# Designing a minibinder for L-rhamnose mutarotase

The target is L-rhamnose mutarotase from a Planctomycetota bacterium.

Target sequence: MQDWWKLTDPLQEPLPTRQEGEWWSQWEEVFHYAGPAYDKSDVKLRYGSIVGVRQESLLAYTQLHAAVWPGVLSALGDVNIRNYSIYLGQVTPGEYVLFSYFEYIGGDFDADMKRMAADKVTQLWWTYTDPLQVRLPGAPQGAQWKAVEEVFHKN

Starting minibinder: QKKTKVRVYVKIFPISDKNFEKFKEQLKEYLENNDDGDVDSVFLSPIPPVVIVIFRIIVDDDDDDDDDDDDEREIIAYFVFAILKKVLKQ

This is the structural model for those sequences.
């Protein structure tokens, strides 16, 4: 059987963040929020997104996310976000990237995201995190994070 | 009791618009037709050109500390990167 990762073998490069002897780099989870209990069968959408982070801001970013404010966590749960994680790693030397993943169990994602954006505690939180991030090419106008496409999921 | 270990895997891919769509379709077809038991989710970005893979690794050892729920979360988190076209500029 052909390993799917071999589709790119001619241009593959080991990443500086990989463990010795590993073909892949394992990235560190810097934030996790399970949210209120839920049934996995209720998940309507799964979202992945990426943003850059300045090397000089890594400590501040990880320290902020080690103790996310209760009001921010409450707002996340209230807008039906579940199982939310953020991972940190280096793509190439000096290029630090964050990847976020969350699940959504609500009925109207756009309305829920508007409710979160109107939450004043969340707005204040973003004034601390946004300056630490670097918008990547192709991020939508007015957004920090760039969505990435889910191409496979195993139920 | 099962526990999940977190793995982030990154790899670099060469991507152009045409190569990205072809790669995406080949990857989707491969994953749909091959049960790589631990793969939970795969995300793909053209810019930066990365493949992010969440692996769900089930650990059967559960005979230890039961008094900390945060440490027992079932986590499925992996990254796989295929990255940057080599800078040699085509």
């Amino acid at each position: 059987m052909q390993d799917w990762w071999k589709l790119t073998d001619p241009l593959q490069e080991p990443l500086p963040t990989r463990q010795e002897g590993e073909w892949w780099s394992q990235w560190e989870e810097v934030f996790h929020y399970a949210g209120p209990a839920y049934d996995k069968s209720d998940v309507k959408l799964r979202y992945g997104s990426i943003v850059g982070v300045r090397q000089e801001s890594l400590l501040a970013y990880t320290q902020l996310h080690a103790a996310v404010w209760p009001g921010v966590l409450s707002a996340l749960g209230d807008v039906n976000i579940r199982n939310y994680s953020i991972y940190l790693g280096q793509v190439t030397p000096g290029e630090y990237v964050l990847f976020s993943y969350f699940e959504y169990i609500g009925g109207d994602f756009d309305a829920d995201m508007k409710r979160m954006a109107a939450d004043k505690v969340t707005q204040l939180w973003w004034t601390y995190t946004d300056p630490l991030q670097v918008r990547l090419p192709g991020a939508p106008q007015g957004a920090q994070w760039k969505a990435v496409e889910e191409v496979f999921h195993k139920n | 009791q099962k526990k999940t270990k977190v793995r982030v895997y990154v790899k670099i891919f060469p991507i152009s618009d045409k190569n990205f769509e072809k790669f995406k379709e080949q990857l989707k077809e491969y994953l749909e037709n091959n049960d790589d038991g631990d793969v939970d989710s795969v995300f793909l970005s053209p810019i930066p050109p990365v493949v992010i893979v969440i692996f769900r690794i089930i650990v059967d050892d559960d005979d230890d500390d039961d008094d900390d729920d945060d440490d027992e979360r079932e986590i499925i988190a992996y990254f796989v990167f295929a990255i940057l076209k080599k800078v040699l500029k085509q």

All structures and binding outcomes here are computed predictions, not measurements.

## Round 1: S to D at position 45

A note on this replacement: predicted binding goes up sharply. In the binder's second strand, S45 rests against target V148. D45 keeps that contact and adds a salt bridge to target K146. The binder also shifts, trading several other contacts, but pairing a carboxylate with the lysine is the likeliest source of the gain. This becomes the working design.

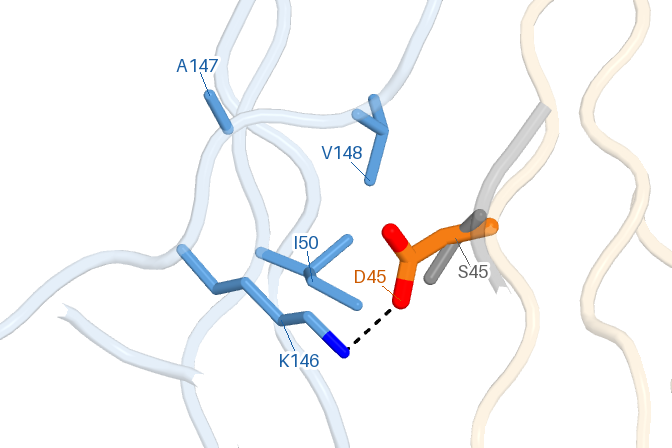
S to D at position 45, with the old side chain gray, the new one orange, and target residues, including K146 and V148, blue. These views use one predicted model apiece and draw its polar contacts as dashes; only those that persist from model to model count as bonds in the text.

## Round 2: E to V at position 29

Benchmarked against the working design, this variant ranks about equally for predicted binding. Neither residue at this first-helix position holds a lasting contact with the target, which probably explains why the charge is dispensable. E29 stays.

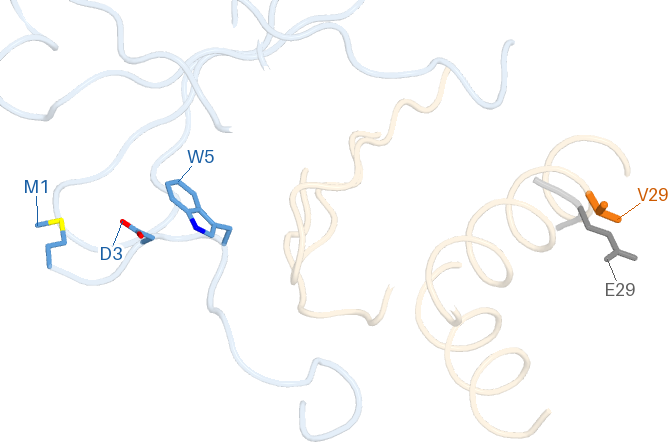
E to V at position 29, with target M1, D3 and W5.

## Round 3: I to L at position 47

Upon this replacement, the complex is predicted to form about as readily. In the second strand, I47 leans on target P137, whereas L47 meets neighboring L136. One hydrophobic contact seems to substitute for another, and I47 stays.

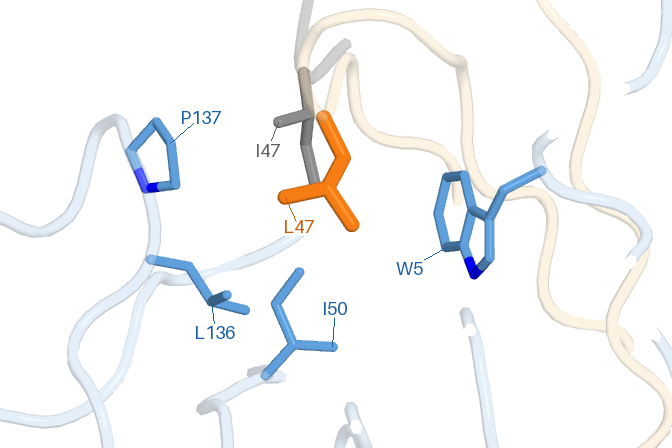
I to L at position 47 near target L136 and P137, with the old binder overlaid on the new pose.

## Round 4: Y to W at position 78

Here predicted binding goes down. Y78, in the binder's second helix, lies against target L15, while W78 only grazes P14. The larger ring apparently cannot take over the tyrosine's contact, so Y78 stays.

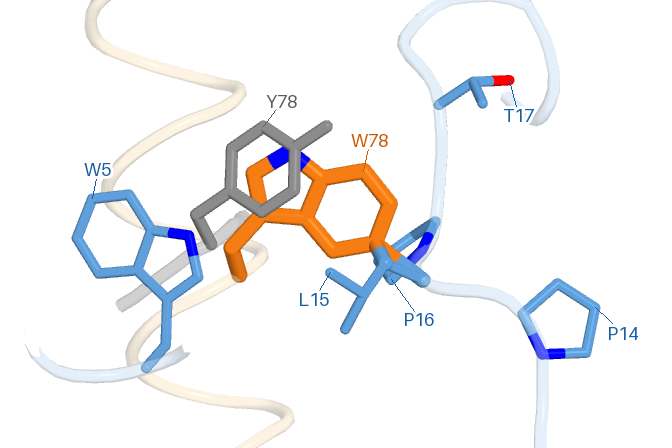
Y to W at position 78, with target P14, L15 and P16.

## Round 5: Y to L at position 9

Against the working design, this variant ranks far lower for predicted binding. Y9, in the first strand, contacts target Q26, and L9 reaches both Q26 and W24. However, the binder moves, separating its I52 from target W27 and its R73 from target W24. The aromatic ring may help seat the binder as a whole. Y9 stays.

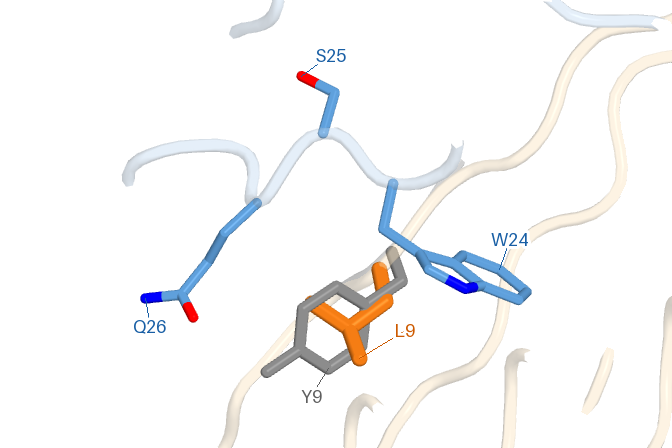
Y to L at position 9, with target W24, S25 and Q26.

## Round 6: S to Y at position 41

With this replacement, the complex is predicted to form much less readily. S41, in the second strand, only brushes target Y101, E150, F152 and H153. Y41 presses against target F99, Y101 and H153, but the backbone hydrogen bond from binder D40 to H153 disappears, as do binder contacts with target F99 and W27 at positions 8 and 52. The bulky ring probably crowds the interface. S41 stays.

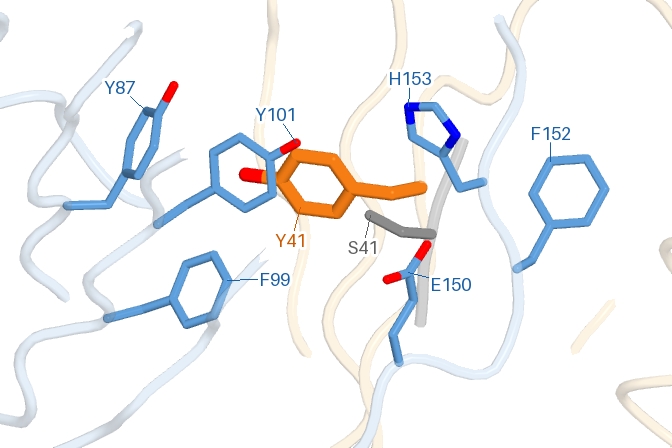
S to Y at position 41, with target F99, Y101 and H153.

## Round 7: V to P at position 39 and Y to F at position 78

For this pair, predicted binding drops. Loop residue V39 rests on target F152, which P39 hardly reaches, and F78 lacks the tyrosine's contact with target L15. The binder shifts, and its G37 loses a backbone hydrogen bond to target K154. Proline's rigidity or the missing hydroxyl could be responsible, and neither replacement is kept.

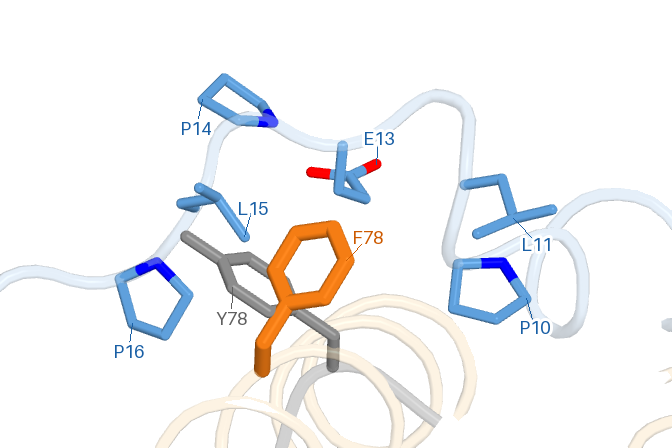
Y to F at position 78, with target P14, L15 and P16.

## Round 8: F to L at position 13 and P to N at position 48

Compared with the working design, this variant ranks far lower for predicted binding. Neither original residue has a persistent target contact. L13, in the first strand, now meets target Q12, while loop residue N48 touches target I50 and hydrogen-bonds to the backbone of P137. The binder moves, losing contacts with target W23, V91 and F99. Removing proline might loosen the loop, but this round cannot separate the replacements. Both are dropped.

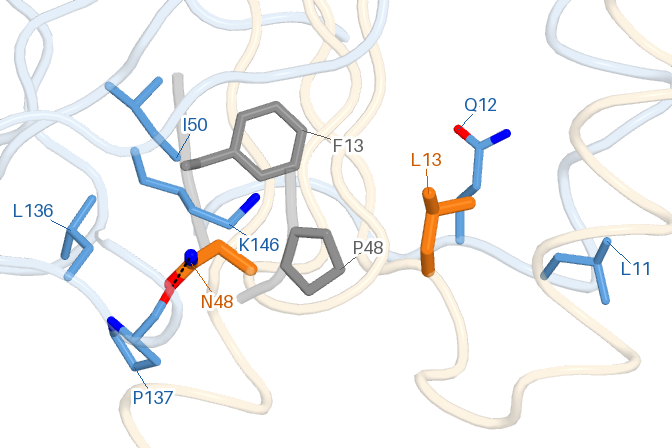
P to N at position 48 and F to L at position 13 near target Q12, I50 and P137, with the old binder overlaid on the new pose.

## Round 9: E to V at position 25

Upon this replacement, the complex is expected to form about as readily. Neither side chain at this first-helix position engages the target. The binder shifts and its F81 leaves target W23, at no evident cost. E25 stays.

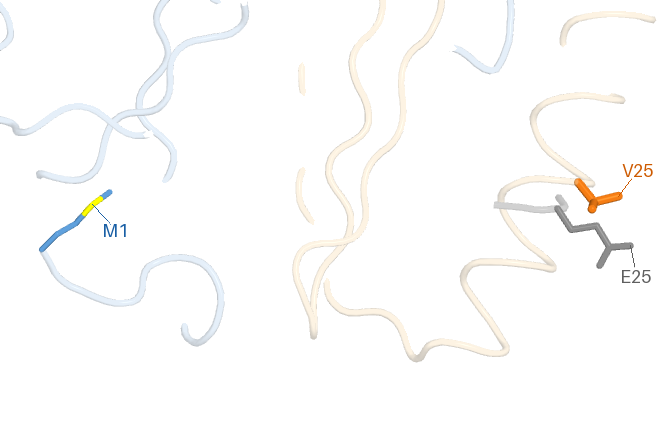
E to V at position 25, with target M1.

## Round 10: I to P at position 12 and V to L at position 53

Here predicted binding falls steeply. Originally, I12 in the first strand contacts target V91, and V53 in the third contacts target W24. The variant cannot be placed reliably, so its contacts are unknown. Proline lacks a backbone NH and may disrupt the strand, or leucine may crowd its surroundings. Neither is kept.

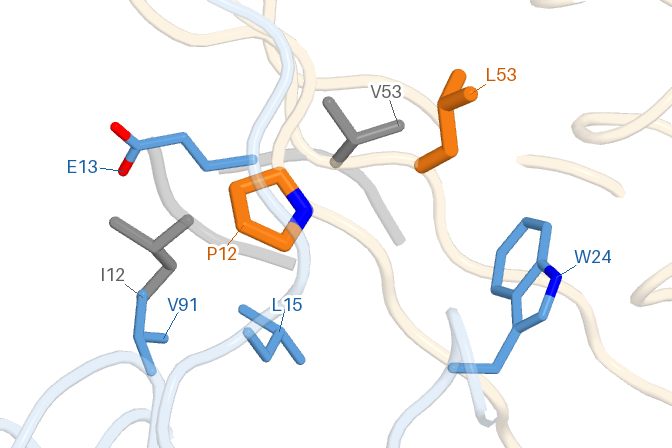
I to P at position 12 and V to L at position 53, with target W24 and V91.

## Round 11: R to H at position 56

Benchmarked against the working design, this variant ranks lower for predicted binding. Both side chains, in the third strand, lie against target Y101. Binder I52 loses target W27, but other contacts appear, so the contacts give no clear explanation. Arginine's reach and positive charge may suit the aromatic ring better. R56 stays.

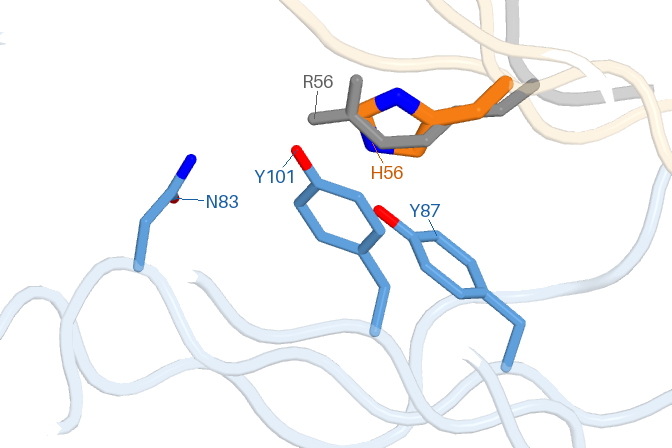
R to H at position 56, with target Y87 and Y101.

## Round 12: V to W at position 6 and K to R at position 86

With this pair, the complex is predicted to form about as readily. V6, in the first strand, skims target Y87, while W6 rests against target N83. Position 86, in the second helix, stays clear of the target either way. The binder shifts, gaining a salt bridge to target K154 and losing a hydrogen bond to target H153, which may offset each other. Neither replacement is kept.

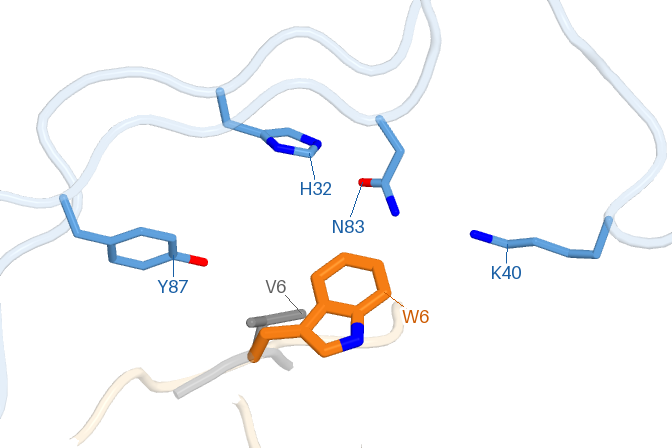
V to W at position 6, with target N83 and Y87.

## Round 13: E to W at position 29

A note on this replacement: predicted binding stays put. Like glutamate and valine, tryptophan finds no lasting target partner here. Hydrophobic bulk seems to offer little where it has nothing to lie against. E29 stays.

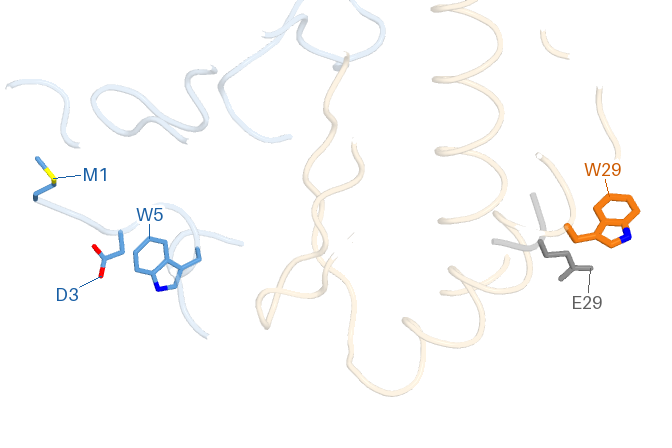
E to W at position 29, with target M1, D3 and W5.

## Round 14: V to K at position 10

Against the working design, this variant ranks far lower for predicted binding. V10 pairs its backbone with target S25 and sets its side chain against target W27. With K10, no dependable binding arrangement emerges. A long, charged side chain probably fits poorly where compact, strand-favoring valine sits. V10 stays.

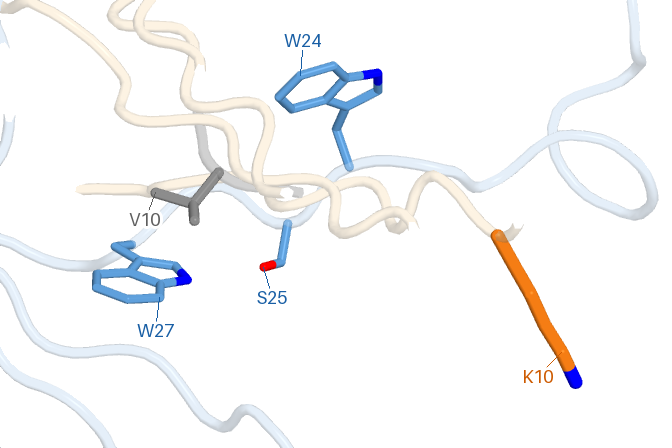
V to K at position 10 near target S25 and W27, with the variant overlaid on the earlier design's pose.

## Round 15: K to H at position 3 and K to F at position 11

Upon these replacements, the complex is predicted to form more readily. Position 3, in a loop, is out of steady contact before and after. In the first strand, K11 touches target W23 and W24 and hydrogen-bonds to the W23 backbone. F11 keeps only W24, while binder F13 now meets W23 and binder R56 reaches target F99. Aromatic packing against the tryptophans is a plausible explanation, though neither replacement is tested alone. Both enter the working design.

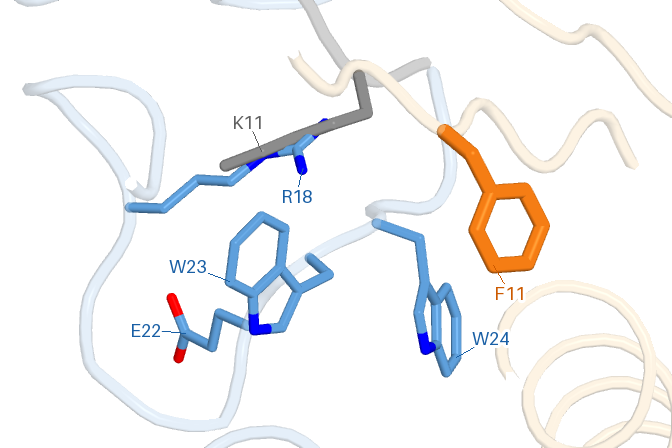
K to F at position 11, with target W23 and W24.

## Round 16: F to S at position 13 and A to L at position 77

For this pair, predicted binding goes down. S13 gives up the contact F13 makes with target W23. In the second helix, L77 keeps alanine's contact with target W24 and adds W4. Either the lost ring or the extra helix bulk could explain the decline. Neither replacement is kept.

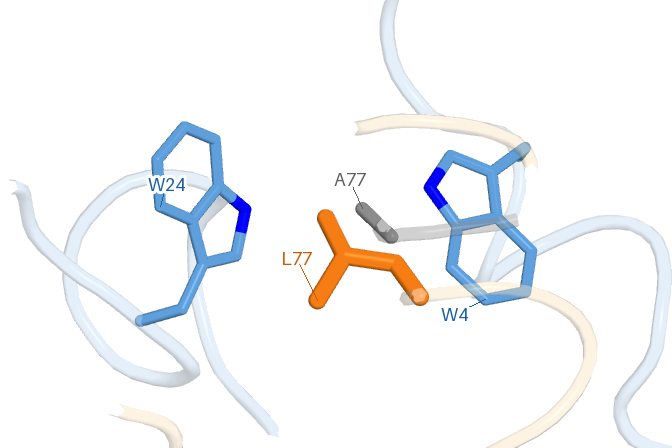
A to L at position 77, with target W4 and W24.

## Round 17: D to S at position 40

Compared with the working design, this variant ranks about equally for predicted binding. In the second strand, D40 uses its backbone to hydrogen-bond with target H153 and K154. S40 preserves those bonds and adds one to the K154 backbone. The main chain seems to do the essential work here. D40 stays.

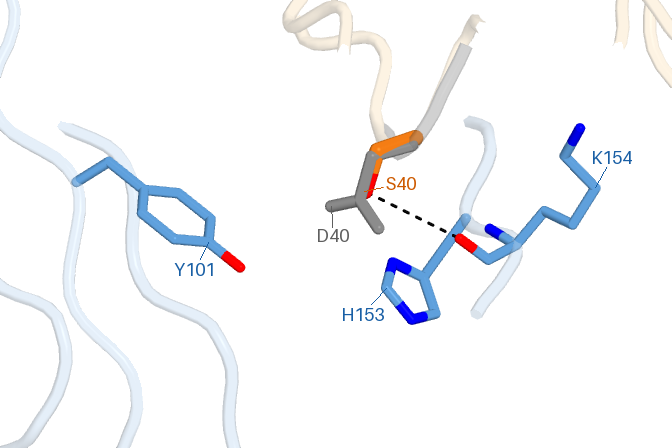
D to S at position 40, with target H153 and K154.

## Round 18: F to L at position 13 and E to Q at position 74

With these replacements, the complex is predicted to form about as readily. L13 has only a glancing contact with target W23, and position 74, in the second helix, engages nothing on the target either way. Full ring contact at 13 thus seems dispensable. This also casts suspicion on N48 in round 8, although the working design has since changed. Neither replacement is kept.

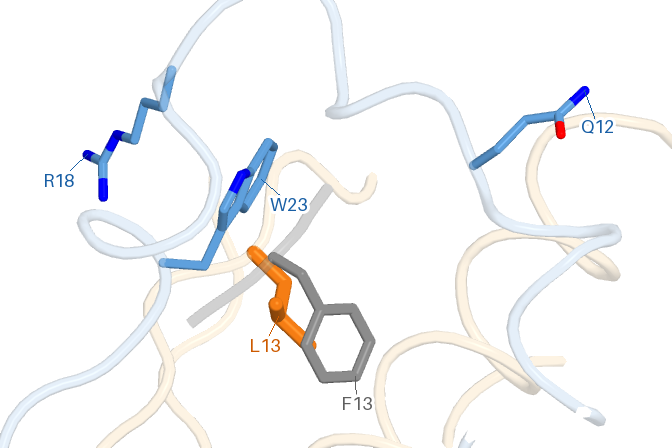
F to L at position 13, with target Q12, R18 and W23.

## The final design

The best design overall carries K to H at position 3, K to F at position 11 and S to D at position 45. Its predicted binding is far better than the starting design's, and its interface is modelled with confidence.

Final sequence: QKHTKVRVYVFIFPISDKNFEKFKEQLKEYLENNDDGDVDSVFLDPIPPVVIVIFRIIVDDDDDDDDDDDDEREIIAYFVFAILKKVLKQ

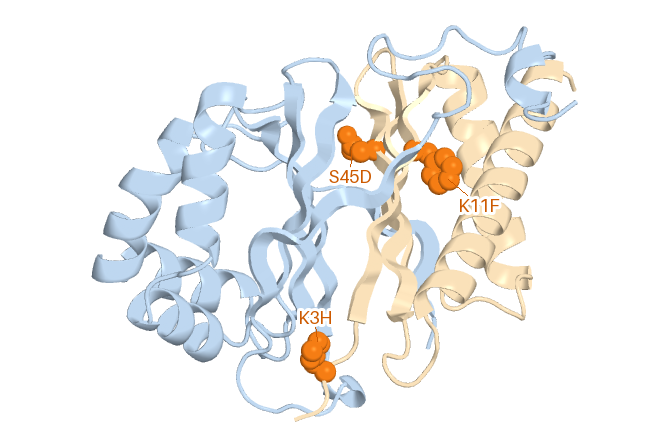
The final complex, with the target pale blue, the binder pale orange, and side chains that differ from the start as orange spheres.

## What this target wants from a binder

The predictions favor backbone pairing along two target strands. Binder V8 and V10 pair with target W27 and S25, while binder D40, V42 and L44 run along target E149 to K154.

Around the first pairing, they favor a compact hydrophobic residue at binder position 10, tyrosine at 9 and probably an aromatic ring at 11, facing target W24. Around the second, they favor an acidic residue at 45 for target K146, the clearest single gain, and a small side chain at 41. Binder V39, V42, F43 and L44 supply hydrophobic contacts there, and K24 forms a salt bridge with target E149, though of these only V39 is varied. Arginine at 56 and tyrosine at 78 fare better than the alternatives tried.

The predictions disfavor lysine at 10 and a bulky ring at 41. More tentatively, because these come in paired replacements, they disfavor adding proline at 12 or 39 and removing it at 48. Hydrophobic replacements at 25 and 29 bring no predicted benefit, and a new contact is no sure gain when it disturbs how the rest of the binder sits.